Researcher: The target is an ASCH domain-containing protein from Morganellaceae: MSIYINALSILYPAVTNIIEKKKNVEIRSWYPQQIPLYNLLLVENNVYLKNDEDIDMDATAVAIVDVFSINCWTLQDFRNQSDEITLNREWKDNYYMWDIRNVRILNKSFKCYAKKGIYQLEIDKPEMLQYHV

The starting nanobody is: DVQLVESGGGLVQPGGSLRLSCAASGDISSFDQMGWYRQAPGKQRELVATIFSGGSTYYADSVKGRFTISRDNAKNTVYLQMNSLRPEDTAVYYCNALKFTSFDDADDYWGQGTLVTVSS

Computed backbone of the complex, before any changes:
């Protein structure tokens, strides 16, 4: 019996930094309309997805998180943030910080596809989403 | 302002080897990632291999164990060593470099491509 989960693809190494507690925000030029967003599956991919129709068929689901709040990404925020958060990106106006909370690392990561934005991923078996606290 | 020039393509028999080179006009250490893509006639361009600024690498499943990506920062060159070539490896191979300007913004650079033909 399959289930659906909201997923967000994030380019390596951002998910790694999140699960290692070195990065507590995701920074995007857009944000989900409804906050808090619970049970967001983080999918780590290796290919920059430039166009809306781009798909990476060889990405990895790693963790489930909640997005608690959204704040504007200010120049002051950027100057105070570590390299593990900024990932050598330049500051730019009209970007937003997504507050990442409740990081739940999957017992077993699994291969899946990655798409731009928040997308629904069909999971063949609910036990694939099991994690330990 | 950055130019990428591929070389090393050609005709090779199945089981043979080729080494592709991608020479950059600028400092390749400033890119967040560089890689090789390929496009066969009638197919979409696909990722073959990526090398990240920290040195880690990624390979498509279809080339794992046969292809090796590497770079030489002193020569501003990225290489793709292709061994055990198969007819399905026939494609135009493109070098790509990517520099993030922000999280949803990146400058990407592409070479003009080099043809690899593996004749059966």
């Amino acid at each position: 019996m399959s289930i659906y989960i909201n997923a967000l693809s994030i380019l390596y190494p951002a998910v790694t930094n999140i699960i290692e507690k070195k990065k507590n925000v995701e920074i995007r030029s857009w944000y989900p309309q409804q906050i808090p967003l619970y049970n967001l599956l983080l999918v780590e991919n290796n290919v920059y997805l430039k166009n809306d129709e781009d798909i990476d068929m060889d990405a990895t689901a790693v963790a489930i998180v909640d997005v608690f709040s959204i704040n504007c990404w200010t120049l002051q925020d950027f100057r105070n943030q570590s390299d593990e958060i900024t990932l050598n990106r330049e500051w730019k106006d009209n970007y937003y910080m997504w507050d990442i909370r409740n990081v739940r690392i999957l017992n077993k990561s699994f291969k899946c596809y990655a798409k731009k934005g928040i997308y629904q991923l069909e999971i063949d078996k609910p036990e694939m989403l099991q994690y330990h606290v | 302002d950055v130019q990428l020039v591929e070389s090393g393509g050609g005709l090779v028999q199945p089981g043979g080897s080729l080494r592709l080179s991608c020479a950059a006009s600028g400092d390749i250490s400033s890119f967040d990632q560089m890689g090789w893509y390929r496009q066969a006639p009638g197919k979409q361009r696909e990722l073959v291999a990526t090398i990240f600024s920290g040195g880690s690498t990624y390979y498509a499943d279809s080339v794992k164990g046969r292809f090796t990506i590497s770079r030489d920062n002193a020569k501003n060159t990225v290489y793709l060593q292709m061994n055990s070539l198969r007819p399905e490896d026939t494609a135009v191979y493109y070098c790509n470099a990517l520099k993030f300007t922000s999280f949803d913004d990146a400058d990407d650079y592409w070479g003009q491509g080099t043809l690899v033909t593996v004749s059966s």

Modeller: All structures and effects discussed here come from computation, not from experiment.

Researcher: Numbering each chain sequentially, what does Ser56→Trp + Phe100→Asp do to the binder? In CDR2, Ser56 grazes target Tyr12; in CDR3, Phe100 rests against target Leu11, Tyr48 and Arg89.

Modeller: The predicted effect is strongly negative, and no reliable pose emerges. A charge beside target Leu11 or a bulky tryptophan could be responsible, but the pair cannot tell us which.

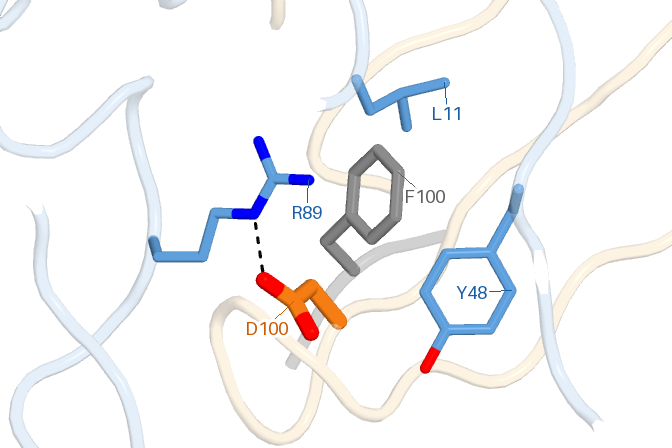
Phe100→Asp, with the old side chain gray, the new one orange, and target Leu11, Tyr48 and Arg89 blue. The close-ups each come from a single predicted structure, whose polar contacts are dashed; the description keeps to bonds found in a majority of the models.

Researcher: What about Phe100→Leu alone, against those same three residues?

Modeller: It is computed to be neutral, so the starting design remains the template. Leucine reaches all three, suggesting that an aliphatic group can stand in for the ring here.

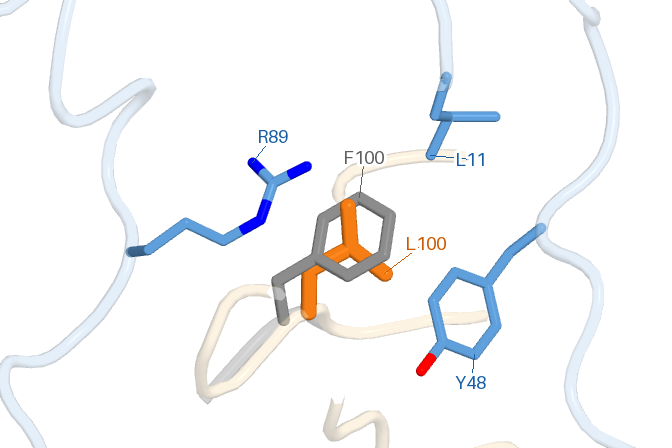
Phe100→Leu with target Leu11, Tyr48 and Arg89.

Researcher: And Tyr59→His, at a CDR2 position without lasting target contact?

Modeller: The mutant is level by the score and is not kept. Histidine finds no steady partner either, which probably explains the indifference.

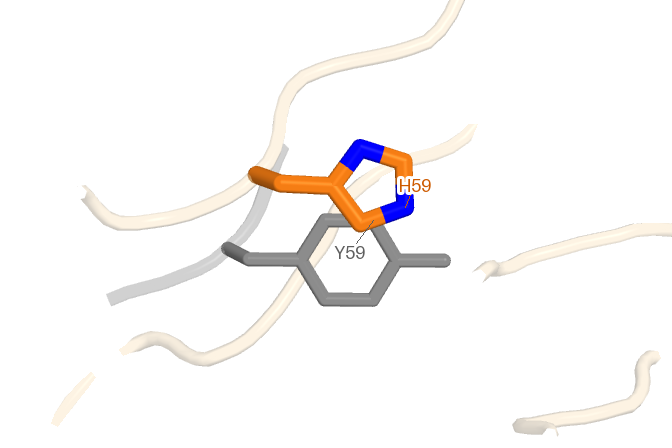
Tyr59→His, with no target residue near enough to draw.

Researcher: In CDR3, Asp104 lies against target Arg28, Ser29 and Tyr95. It hydrogen-bonds to Ser29's side chain and backbone, and through its own backbone to target Tyr48 and Tyr95. How does Asp104→Ser fare?

Modeller: It is computed to be highly unfavorable, leaving the binder's placement uncertain. Short, uncharged serine probably cannot reproduce the carboxylate's hydrogen bonds.

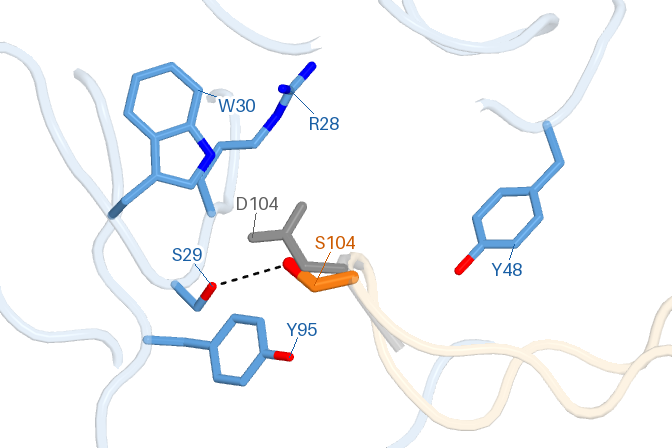
Asp104→Ser with target Arg28, Ser29, Tyr48 and Tyr95.

Researcher: Tyr59→Lys + Asp104→Tyr alters both the noncontacting position and that partner of target Ser29. What follows?

Modeller: This mutant is far inferior by the score and has no dependable pose. Losing the aspartate is the likelier cause, given the serine result, though lysine's share is unknown.

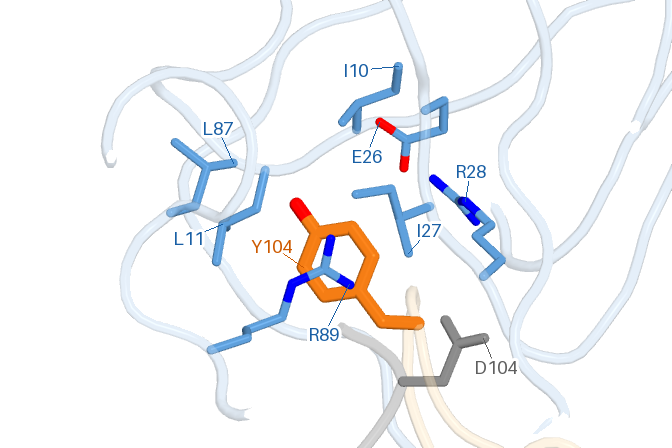
Asp104→Tyr with target Leu11, Ile27, Arg28 and Arg89.

Researcher: And Phe103→Tyr + Asp104→Gly? Next to that aspartate, binder Phe103 nestles among target Ile27, Trp73, Thr86, Leu87 and Arg89.

Modeller: The predicted effect is negative, with no trustworthy pose. Glycine removes the carboxylate, and a hydroxyl may suit the largely nonpolar pocket poorly; either could matter.

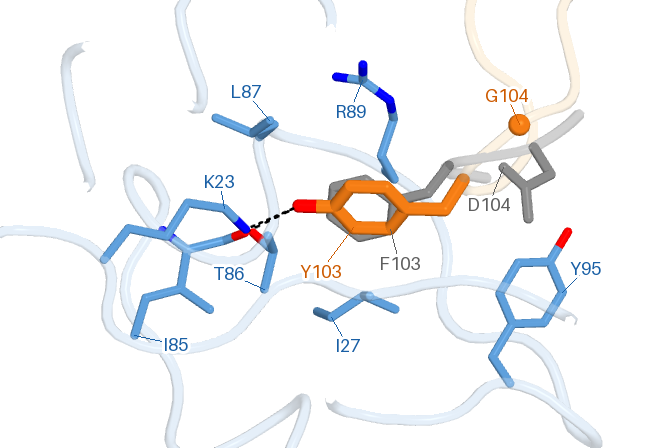
Phe103→Tyr + Asp104→Gly with target Ile27, Thr86, Leu87, Arg89 and Tyr95.

Researcher: Ser102→Gly + Phe103→Met changes the same pocket residue and its other neighbor, which hydrogen-bonds to the target's Glu90 backbone and touches its Lys92 and Tyr95. What happens?

Modeller: The pair is computed to be favorable and becomes the template. Binder Met103 keeps the pocket contacts, adds target Tyr95, and bonds through its backbone to target Arg89, while Gly102 only skims the surface.

Nearby, binder Thr101 loses its backbone bond to target Glu90, binder Ala106 gains one to target Tyr48, and binder Asp104 now bonds to target Tyr95 by side chain instead of backbone. Two flexible residues may let the loop settle differently, but neither earns the credit alone.

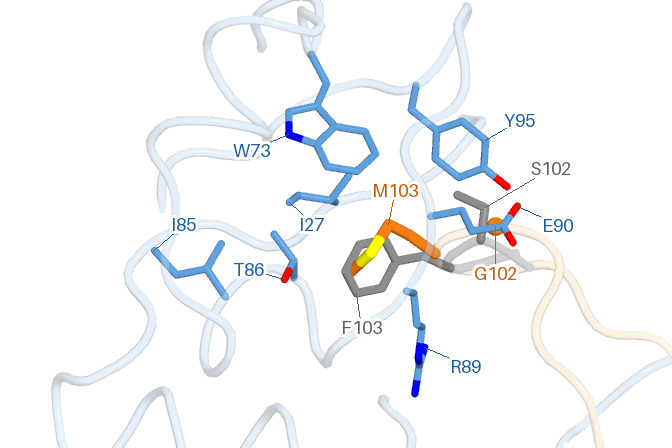
Ser102→Gly + Phe103→Met with target Ile27, Trp73, Arg89, Glu90 and Tyr95.

Researcher: In this template, binder Phe100 touches target Leu11 and Arg89. What does Phe100→Leu do now?

Modeller: Here the predicted effect is strongly negative. Leucine touches both, plus target Tyr48, while hydrogen bonds shift: binder Thr101 regains target Glu90, for example, and binder Ala106 loses its bond to Tyr48. These contacts don't explain the drop, but a substitution tolerated in one template can evidently be costly in another.

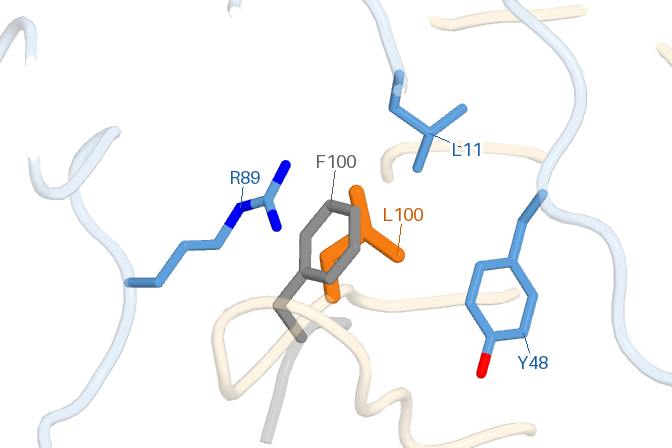
Phe100→Leu with target Leu11, Tyr48 and Arg89.

Researcher: And Phe100→Gln, at that same patch?

Modeller: It is far inferior by the score. The binder adopts another pose, with glutamine against target Trp30. A polar amide presumably replaces the ring's packing poorly.

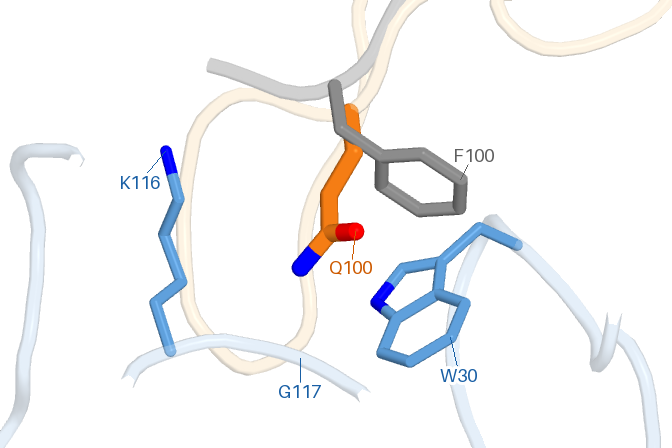
Phe100→Gln, with the old binder laid onto the new pose, beside target Trp30, Lys116 and Gly117.

Researcher: In CDR3, Asp105 forms a salt bridge with target Lys92 and a hydrogen bond with target Tyr95. What of Asp105→Glu?

Modeller: The predicted effect is positive, and this becomes the template. Glutamate preserves both interactions and also leans on Tyr95. Its extra methylene plausibly adds packing while retaining the charge.

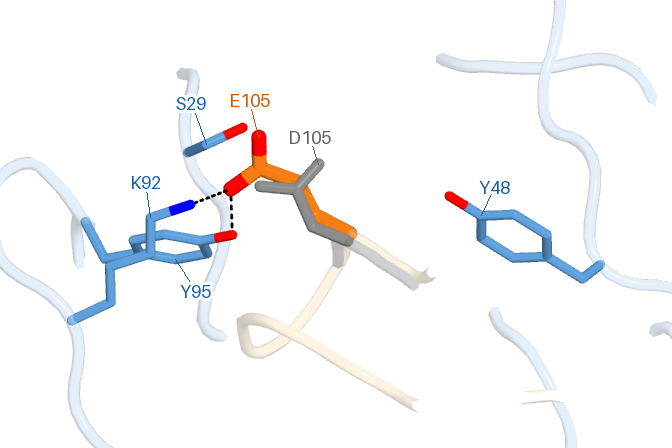
Asp105→Glu with target Ser29, Tyr48, Lys92 and Tyr95.

Researcher: How about Tyr58→Phe + Phe100→Asn? In CDR2, Tyr58 touches and hydrogen-bonds to target Asn46, while Phe100 still meets target Leu11 and Arg89.

Modeller: That is computed to be very unfavorable, and the pose is unresolved. It fits the other polar replacements at position 100, although the missing hydroxyl at 58 may contribute.

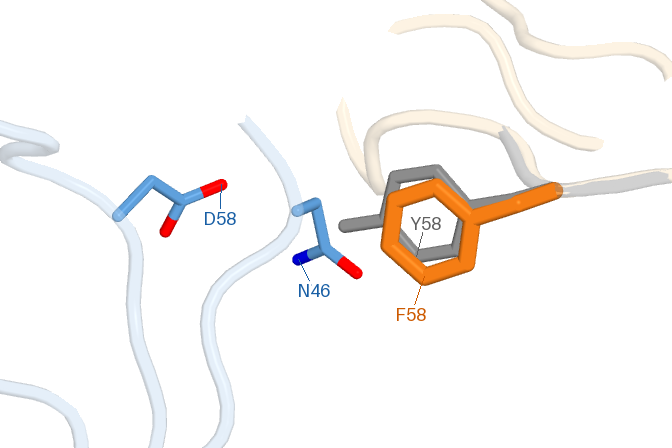
Tyr58→Phe, laid onto the earlier design's pose, with target Asn46 and Asp58.

Researcher: And Thr101→Ser + Ala106→Val in CDR3? The threonine brushes target Lys92; the alanine sits against target Tyr48 and bonds to it through its backbone.

Modeller: By the score, this mutant is much inferior. Serine still brushes Lys92, and valine touches Tyr48 without the hydrogen bond, while binder Phe100 and Asp104 gain contacts with that tyrosine. Branched valine may disturb the loop's fit, but its effect is not isolated.

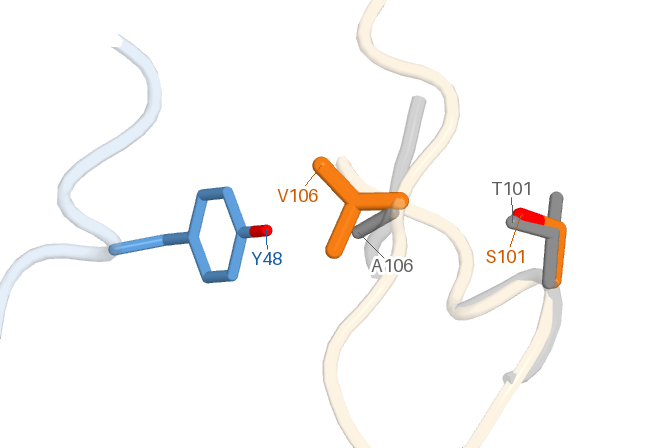
Thr101→Ser + Ala106→Val with target Tyr48.

Researcher: Tyr58→Lys + Asp104→Asn changes the partner of target Asn46 and that of target Ser29 and Tyr95. What is the result?

Modeller: A large negative effect is predicted, with no credible pose. Asparagine nearly matches aspartate's shape, so the charge near target Arg28 may matter, though the added lysine confounds that reading.

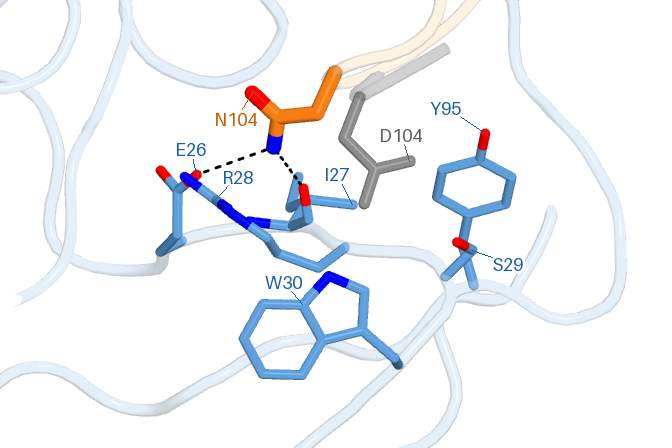
Asp104→Asn with target Arg28, Ser29, Trp30 and Tyr95.

Researcher: What about Tyr58→His + Thr101→Tyr, replacing the residues that bond to target Asn46 and graze target Lys92?

Modeller: This mutant is superior by the score and becomes the template. Binder His58 rests on target Tyr12, and the backbone of binder Tyr101 bonds to target Tyr95. In the framework, Tyr37 gains a bond to the target's Asn46 backbone and Gln44 meets target Met57.

Against that, binder Glu46 nears the like-charged target Asp58, and binder Leu47 and Phe100 lose target Val47 and Leu11, respectively. The benefit may come from a broad readjustment, and cannot be assigned to either substitution.

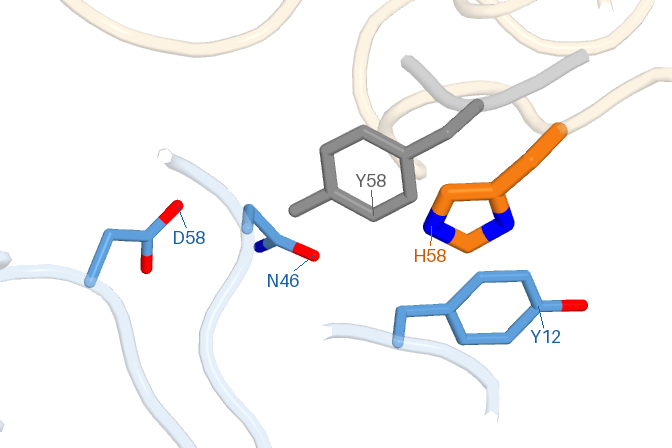
Tyr58→His with target Tyr12, Asn46 and Asp58.

Researcher: And Lys99→Gln, where the CDR3 lysine only just reaches target Glu90?

Modeller: The predicted effect is negligible, so the template stands. Glutamine makes no lasting contact, and the lysine's marginal one probably contributes little.

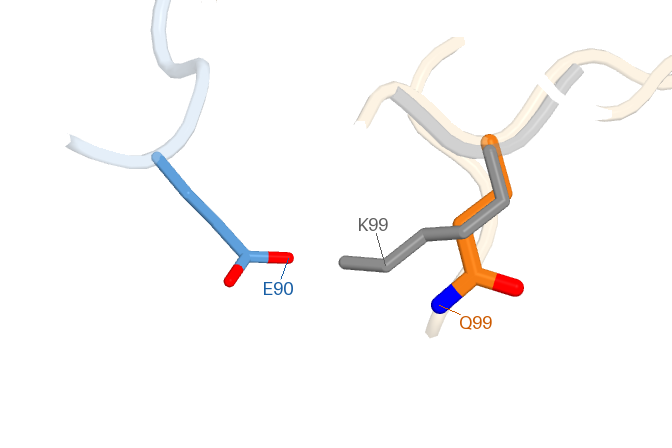
Lys99→Gln with target Glu90.

Researcher: Which design is best overall?

Modeller: The one carrying Tyr58→His + Thr101→Tyr + Ser102→Gly + Phe103→Met + Asp105→Glu, which is far superior to the start by the score and has a confidently predicted interface: DVQLVESGGGLVQPGGSLRLSCAASGDISSFDQMGWYRQAPGKQRELVATIFSGGSTHYADSVKGRFTISRDNAKNTVYLQMNSLRPEDTAVYYCNALKFYGMDEADDYWGQGTLVTVSS

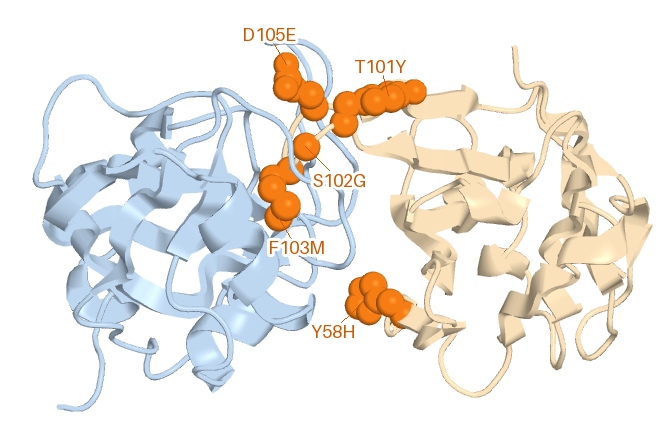
The final complex, with the target pale blue, the binder pale orange and the substituted side chains as orange spheres.

Researcher: What does this target want from a binder?

Modeller: The predictions favor an interface carried by CDR3. They prefer phenylalanine at 100 against target Tyr48 and Arg89, and methionine at 103, paired with glycine at 102, in the pocket around target Ile27, Trp73 and Leu87. Acidic residues follow: aspartate at 104 bonding to target Ser29 and Tyr95, and glutamate at 105 pairing with target Lys92. Binder Asp108 also pairs with target Lys50, though no mutant tests it. Histidine at 58 and tyrosine at 101 are favored together, while the single substitutions at 59 and 99 change little.

The predictions argue against replacing binder Asp104, putting polar residues at 100, or combining serine at 101 with valine at 106. Even leucine at 100 is disfavored once the binder carries Gly102 and Met103.